Stepwise substitutions in a minibinder against a DUF1798 family protein

The target is a DUF1798 family protein from Bacillales.

Target sequence: MQLIELSKKLLNECDASISRFFKQRELDATPLFFEEVKPHADYFQSILKDWQHQSLKWIEENNPRYMHKSQIQNVVDAMNQFVVQSFYKETSKKRFIQSVQSVHYTLSFFIRYLEEESGADVQ

Starting binder sequence: NEEEKYLKLFDAALEKFYKKNGSGGARALLIILRLLDELKKSKDAKELAEKLLERVEYLADQYGDDDPDIFVKILKQALEQFIKRIN

Computed backbone of the complex, before any changes:
């Protein structure tokens, strides 16, 4: 199911954002916006838009009890912020980590929900 | 005037950028990034980027900067790098 694969890409980006944040603080340098930040942000934005579209469509078609459109929008809003923020040492550590962890939890729950509803992981 | 069109678009995006209404800052940043992509091919791109940077600095002073928004810092750094790459 393509939506599960997209959701896993977002989950992987949560882990990547945490790693990038700590690496950038270790480097103590200004990132190269047009060589590093923008290419990654543009690439990820295309994935995030596709994920949002398919997630909202899935919710409309399946009317799940425990997943809501507001949670999809919250993931999109948070990831639009913290993926870019993860490149910058000036980002507040506490707020950044909390935002990533919240999205990580939501995506993990969403993936399990999709897997149970589709029966893809019956074994 | 093409210059005036871009400056009006940036002003609108910057106003949303500085308003405190949730995720407005991140959305405005994405709009500004797309406008910068469009400017990359313009022969006036450097002058417009310099004017945008000046306006960002002006707005940052008006709204105070004891604890400036991270996206203000990101935008300033990106504009500075954009201007350098055109030279």
């Amino acid at each position: 199911m393509q939506l599960i694969e997209l959701s896993k890409k977002l989950l992987n980006e949560c882990d990547a954002s945490i790693s990038r944040f700590f690496k950038q603080r270790e480097l103590d340098a200004t990132p190269l916006f047009f060589e590093e930040v923008k290419p990654h942000a543009d690439y990820f934005q295309s994935i995030l838009k596709d994920w949002q579209h398919q997630s909202l469509k899935w919710i409309e078609e399946n009317n799940p009890r425990y997943m809501h459109k507001s949670q999809i929008q919250n993931v999109v809003d948070a990831m639009n912020q913290f993926v870019v923020q993860s490149f910058y040492k000036e980002t507040s550590k506490k707020r950044f980590i909390q935002s990533v962890q919240s999205v990580h939890y939501t995506l993990s729950f969403f993936i399990r929900y999709l897997e149970e509803e589709s029966g893809a992981d019956v074994q | 005037n093409e210059e005036e069109k871009y400056l009006k678009l940036f002003d609108a995006a910057l106003e949303k950028f500085y308003k405190k209404n949730g995720s407005g800052g991140a959305r405005a940043l994405l709009i500004i990034l797309r406008l910068l992509d469009e400017l990359k091919k313009s022969k006036d791109a450097k002058e417009l980027a310099e004017k945008l940077l000046e306006r960002v600095e002006y707005l940052a002073d008006q709204y105070g900067d004891d604890d400036p928004d991270i996206f203000v810092k990101i935008l300033k750094q990106a504009l500075e790098q954009f201007i350098k790459r055109i030279n």

All structures and changes in binding described here are computed predictions, not laboratory measurements.

The first variant combines G25->S and F82->I, and its predicted binding surpasses that of the starting design. On binder helix 2, S25 grazes target Q81, where glycine made no lasting contact. On helix 4, I82 rests against target F34, as the phenylalanine did. Elsewhere, binder L29 reaches target Q81, and binder Q77 meets target Y88 and hydrogen-bonds to target E90. The gain may come from this closer fit, though neither substitution can be credited alone. Both are kept in the baseline, the best design so far, on which each new variant is built.

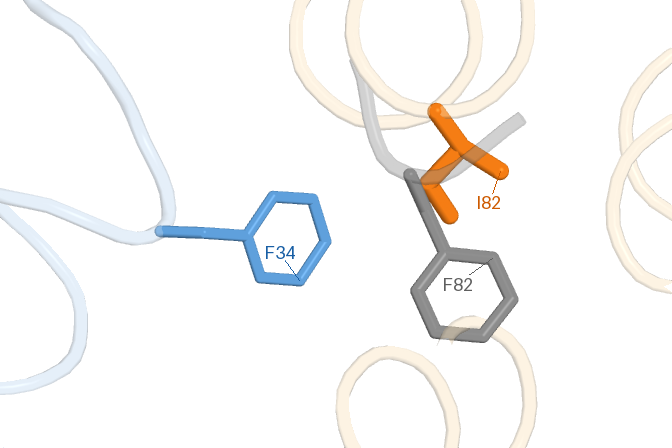
F82->I beside target F34, with the old side chain in gray, the new one in orange and the target residue in blue. Each close-up shows one of several predicted models, with close polar atoms joined by dashes; a bond that most other predictions lack is treated as absent in the text.

With D37->E applied on helix 2, binding is predicted to be maintained. Binder D37 forms a salt bridge with target K38, whereas the longer glutamate only brushes target F34 and K38. The bridge therefore seems to contribute little. The baseline keeps D37.

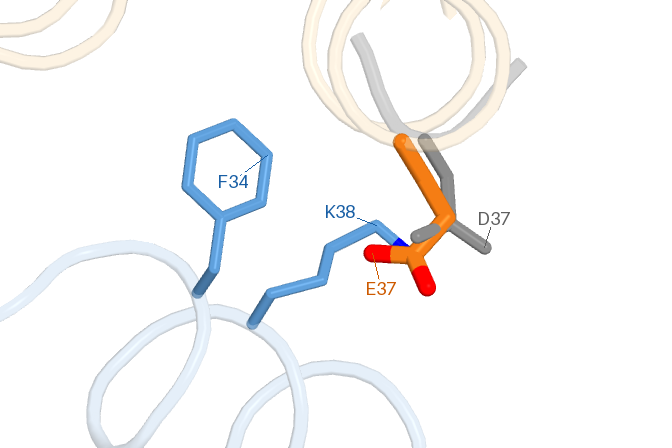
D37->E with target F34 and K38.

Together, S23->N, A26->H and I74->M are likely neutral for binding relative to the baseline. On helix 2, N23 loses the serine's hydrogen bond to target D77, but H26 supplies another, which may compensate. On helix 4, M74 stays against target Y88 and trades target V84 for F33. None is carried forward.

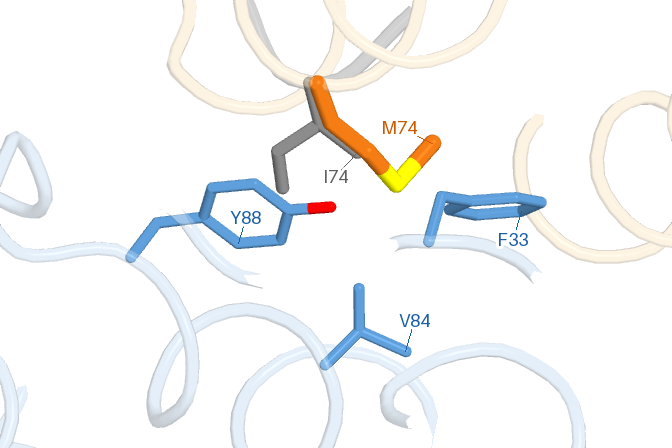
I74->M with target F33, V84 and Y88.

When I74->V and Q77->V are included, the binder is expected to underperform the baseline by a wide margin. Binder V74 still touches target V84 and Y88 and adds F33. Binder V77 lies against target T30 and Y88 but cannot make the glutamine's hydrogen bond to target E90, and binder L29 parts from target Q81. The new nonpolar contacts apparently do not repay these losses, although either substitution could be responsible.

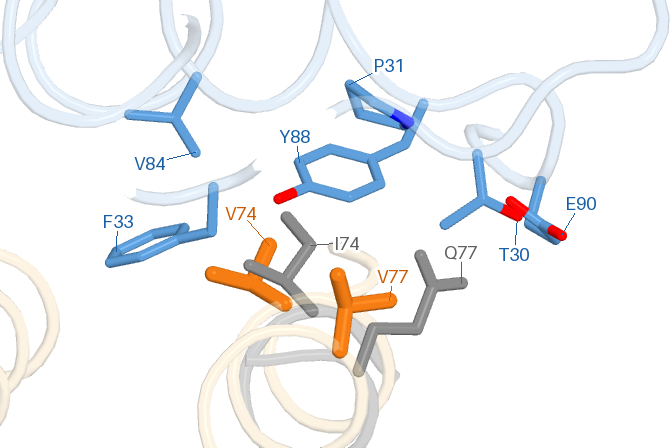
I74->V and Q77->V with target T30, F33, V84, Y88 and E90.

With K40->S, K73->F and A78->G, the binder likely ranks alongside the baseline. On helix 2, S40 keeps the lysine's contact with target F34. On helix 4, F73 adds target Y88 to an existing contact with E90, while G78 gives up target F33 and only skims F34. Binder I74 also leaves target V84, and binder Q77 leaves target Y88 and E90. The new aromatic contact may offset these losses, and the baseline is unchanged.

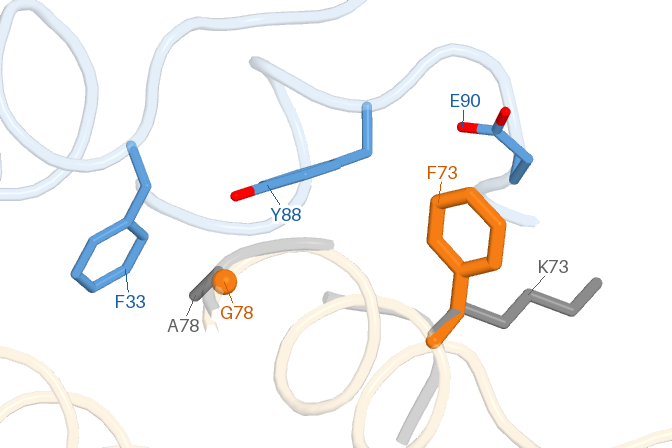
K73->F and A78->G with target F33, Y88 and E90.

Predicted binding by the A78->Y variant trails far behind that of the baseline. Binder A78 sits directly against target F33, and with tyrosine there the complex cannot be modelled reliably. A reasonable inference is that a space suited to a methyl group has no room for an aromatic ring.

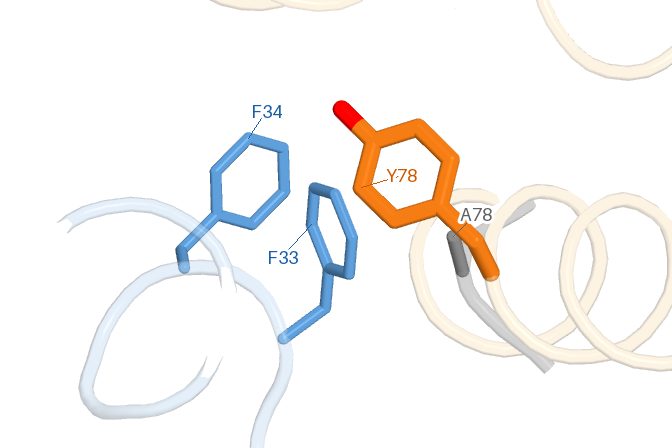
A78->Y with target F33 and F34.

With F71->H applied on helix 4, binding is predicted to be enhanced. In the baseline, F71 has no persistent partner on the target, whereas H71 lies against target Q81 and hydrogen-bonds to target Q85. Histidine keeps a flat ring but adds polar nitrogens, which probably suits these glutamine amides. The gain comes even though binder K20 now approaches the similarly charged target R95. H71 joins the baseline.

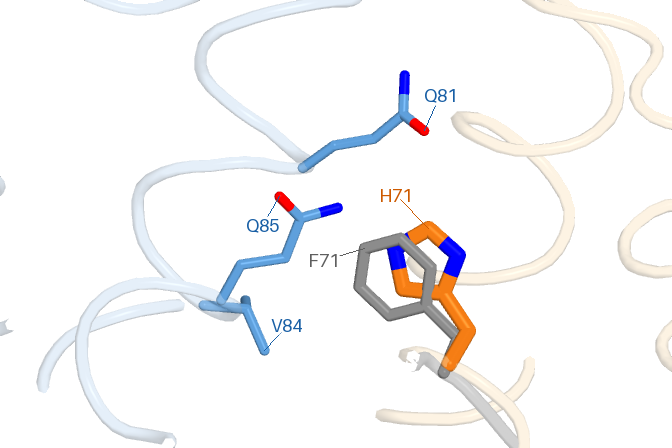
F71->H with target Q81, V84 and Q85.

The combination of L30->D, L36->F and A78->M is likely very detrimental to binding. On helix 2, D30 retains little of the leucine's contact with target N80, and F36 exchanges target F33 for K38 while keeping F34. Binder M78 extends from target F33 to Y88. The hydrogen bond from binder S23 to target D77 also disappears. An acid near the interface and extra bulk around the target's aromatic rings are both plausible costs, but this variant cannot separate them.

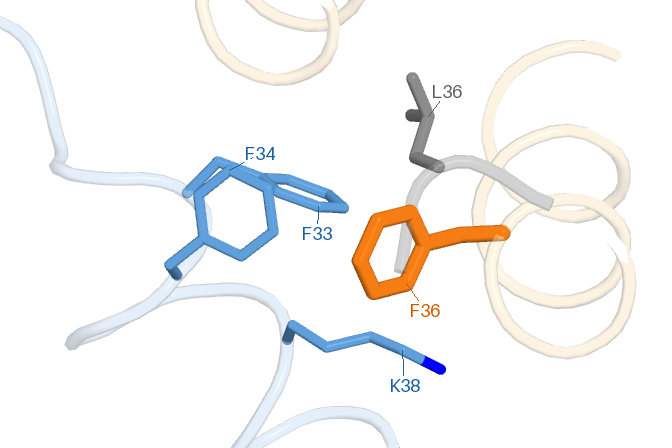
L36->F with target F33, F34 and K38.

Carrying L29->R, L30->F and H71->Y, the binder is expected to fall far short of the baseline. Binder R29 keeps target Q81 but loses the hydrophobic contact with V84, and binder F30 leaves target N80 for a glancing touch on Q45. Binder Y71 replaces the hydrogen bond to target Q85 with one to the backbone of target Q81, while lying against V84 and Q85. Binder S23 and A26 lose contacts too, suggesting that helix 2 is less well seated.

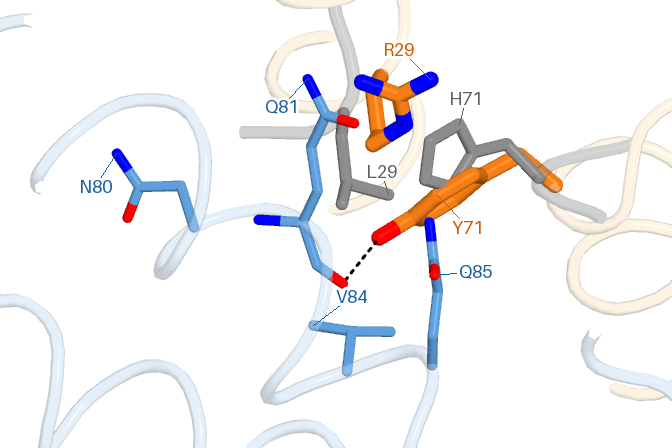
H71->Y and L29->R with target N80, Q81, V84 and Q85.

With L30->F and I74->L, the binder likely ranks far below the baseline. Binder F30 again moves from target N80 to Q45, and its neighbor L29 loses target Q81. Binder L74 keeps target V84 and Y88 and adds F33. The losses hint at position 30, though the altered branching at 74 could also matter.

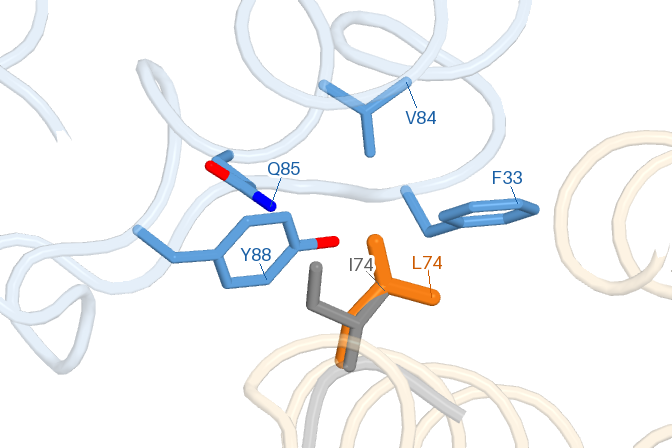
I74->L with target F33, V84, Q85 and Y88.

Computed binding by the L36->A variant is much weaker than that of the baseline. Binder L36 spans target F33 and F34, while alanine scarcely reaches F34. Further along helix 2, S23 and A26 both lose target D77. Because the substitution stands alone, it is good evidence that the leucine matters, probably by covering the aromatic pair and steadying the helix.

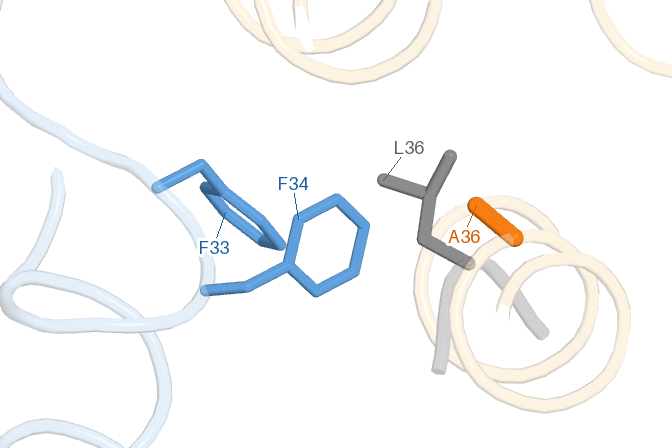
L36->A with target F33 and F34.

With S25->G and L29->F applied, binding is predicted to be reduced. Restoring glycine removes the serine's light touch on target Q81, and binder F29 keeps target V84 but also loses Q81. Poorer coverage of that glutamine may explain the decline, so the baseline retains S25 and L29.

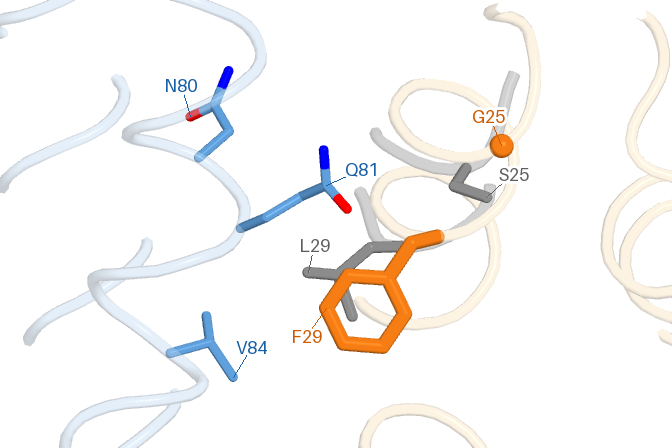
L29->F and S25->G with target N80, Q81 and V84.

Taken together, L30->F, K40->S and A78->H are likely highly detrimental to binding. In the baseline these positions meet target N80, F34 and F33, respectively. The variant has no dependable modelled arrangement, so its contacts cannot explain the result. Crowding at binder position 78 would fit the tyrosine result, but F30 has also appeared only in poor variants.

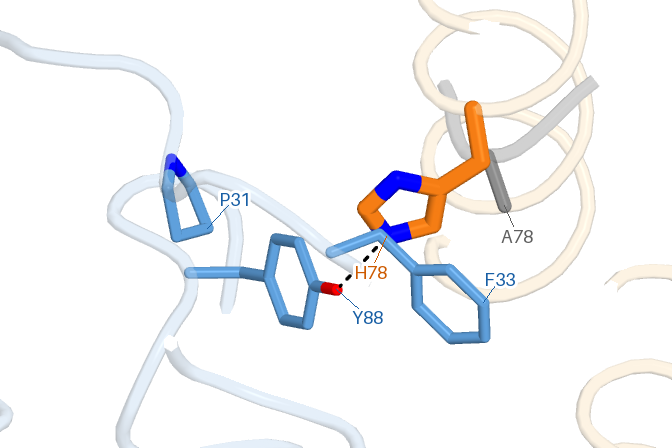
A78->H with target P31, F33 and Y88.

When L36->A, Q81->H and R85->M are included, the binder is expected to greatly underperform the baseline. Binder Q81, on helix 4, normally hydrogen-bonds to the backbone of target P31 and F33, and binder R85, in the following loop, forms a salt bridge with target E35. The variant cannot be placed on the target with confidence. Since L36->A is very damaging by itself, the cost of the other two substitutions remains unknown.

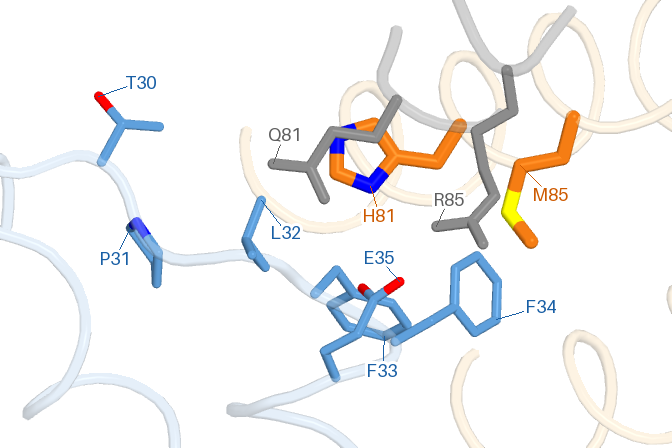
Q81->H and R85->M with target P31, F33, F34 and E35.

With N21->D, G22->Q and E54->K, the binder likely ranks above the baseline. At the start of helix 2, G22 only grazed target Q81. Binder Q22 lays its side chain against target D77 and A78 and makes a backbone hydrogen bond to target Q81. Binder positions 21, in a loop, and 54, on helix 3, have no stable target contact before or after. The contacts point to Q22, but indirect effects of the charge changes cannot be excluded. All three enter the baseline.

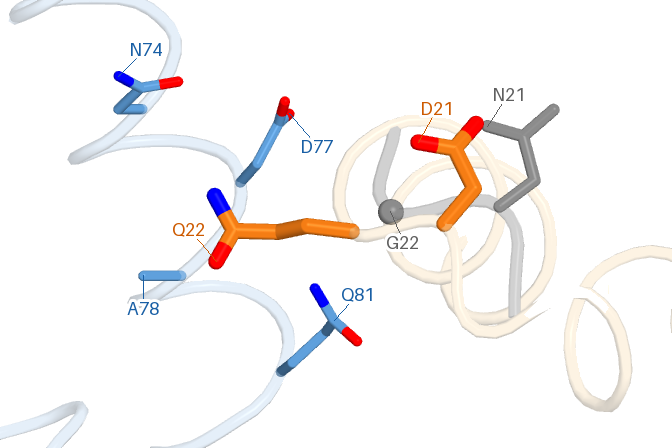
G22->Q and N21->D with target N74, D77, A78 and Q81.

For the variant with I74->A, Q81->L and R85->I, predicted binding lags far behind that of the baseline. The binder shifts on the target, and its A74 meets target F34 instead of V84 and Y88. Binder L81 and I85 make no lasting contact, forfeiting the hydrogen bonds to the target backbone and the salt bridge to target E35. Binder Q22 and A26 also lose target D77. Removing hydrophobic bulk and polar anchors together probably leaves too little to hold the orientation, and the variant is set aside.

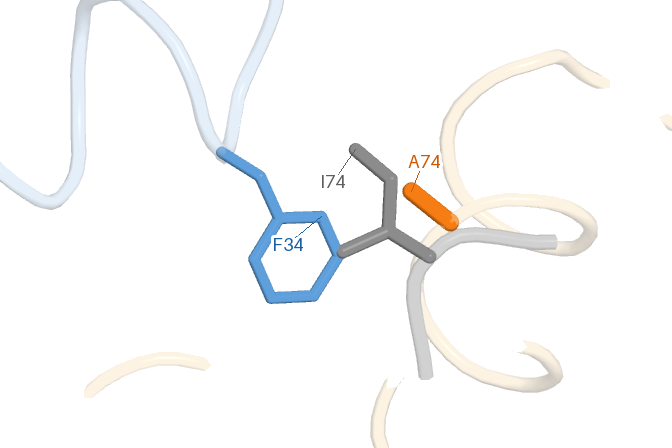
I74->A with target F34, the old binder laid onto the new pose.

The best design overall carries N21->D, G22->Q, G25->S, E54->K, F71->H and F82->I. It is predicted to bind far better than the starting design, and its interface is modelled with confidence.

Final binder sequence: NEEEKYLKLFDAALEKFYKKDQSGSARALLIILRLLDELKKSKDAKELAEKLLKRVEYLADQYGDDDPDIHVKILKQALEQIIKRIN

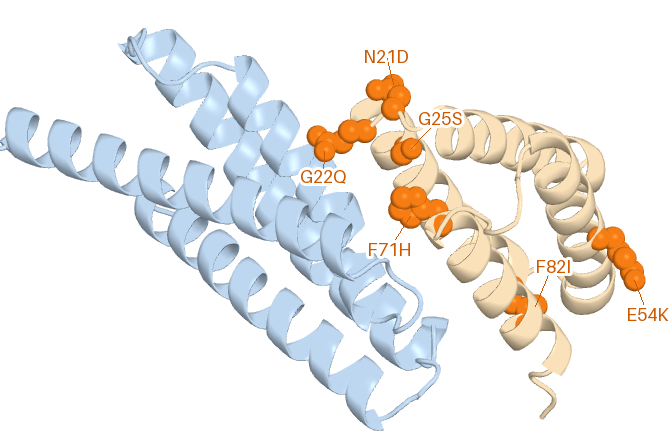
The final complex, with the target in pale blue, the binder in pale orange and the side chains that differ from the start as orange spheres.

Against this target, the predictions favor aliphatic side chains on binder helices 2 and 4 that cover target F33, F34, V84 and Y88. Binder L36 has the clearest support, and L29, I74 and I82 complete that surface. Binder position 78 is best kept small, and methionine at 74 is tolerated in the one combination tried.

Around this core, the predictions favor hydrogen-bonding partners: binder H71 for target Q85 and, with less direct evidence, binder Q22 and S23 for target Q81 and D77. The best design also keeps binder Q77 against target E90, binder Q81 against the target backbone and binder R85 against target E35, while either acid serves at binder position 37. The changes to avoid most clearly are shrinking binder L36 to alanine and placing a large ring at binder position 78. Replacing binder L29 or L30, shortening I74, or making binder Q77, Q81 or R85 nonpolar also accompanies weaker predicted binding, though each was tried only alongside other substitutions.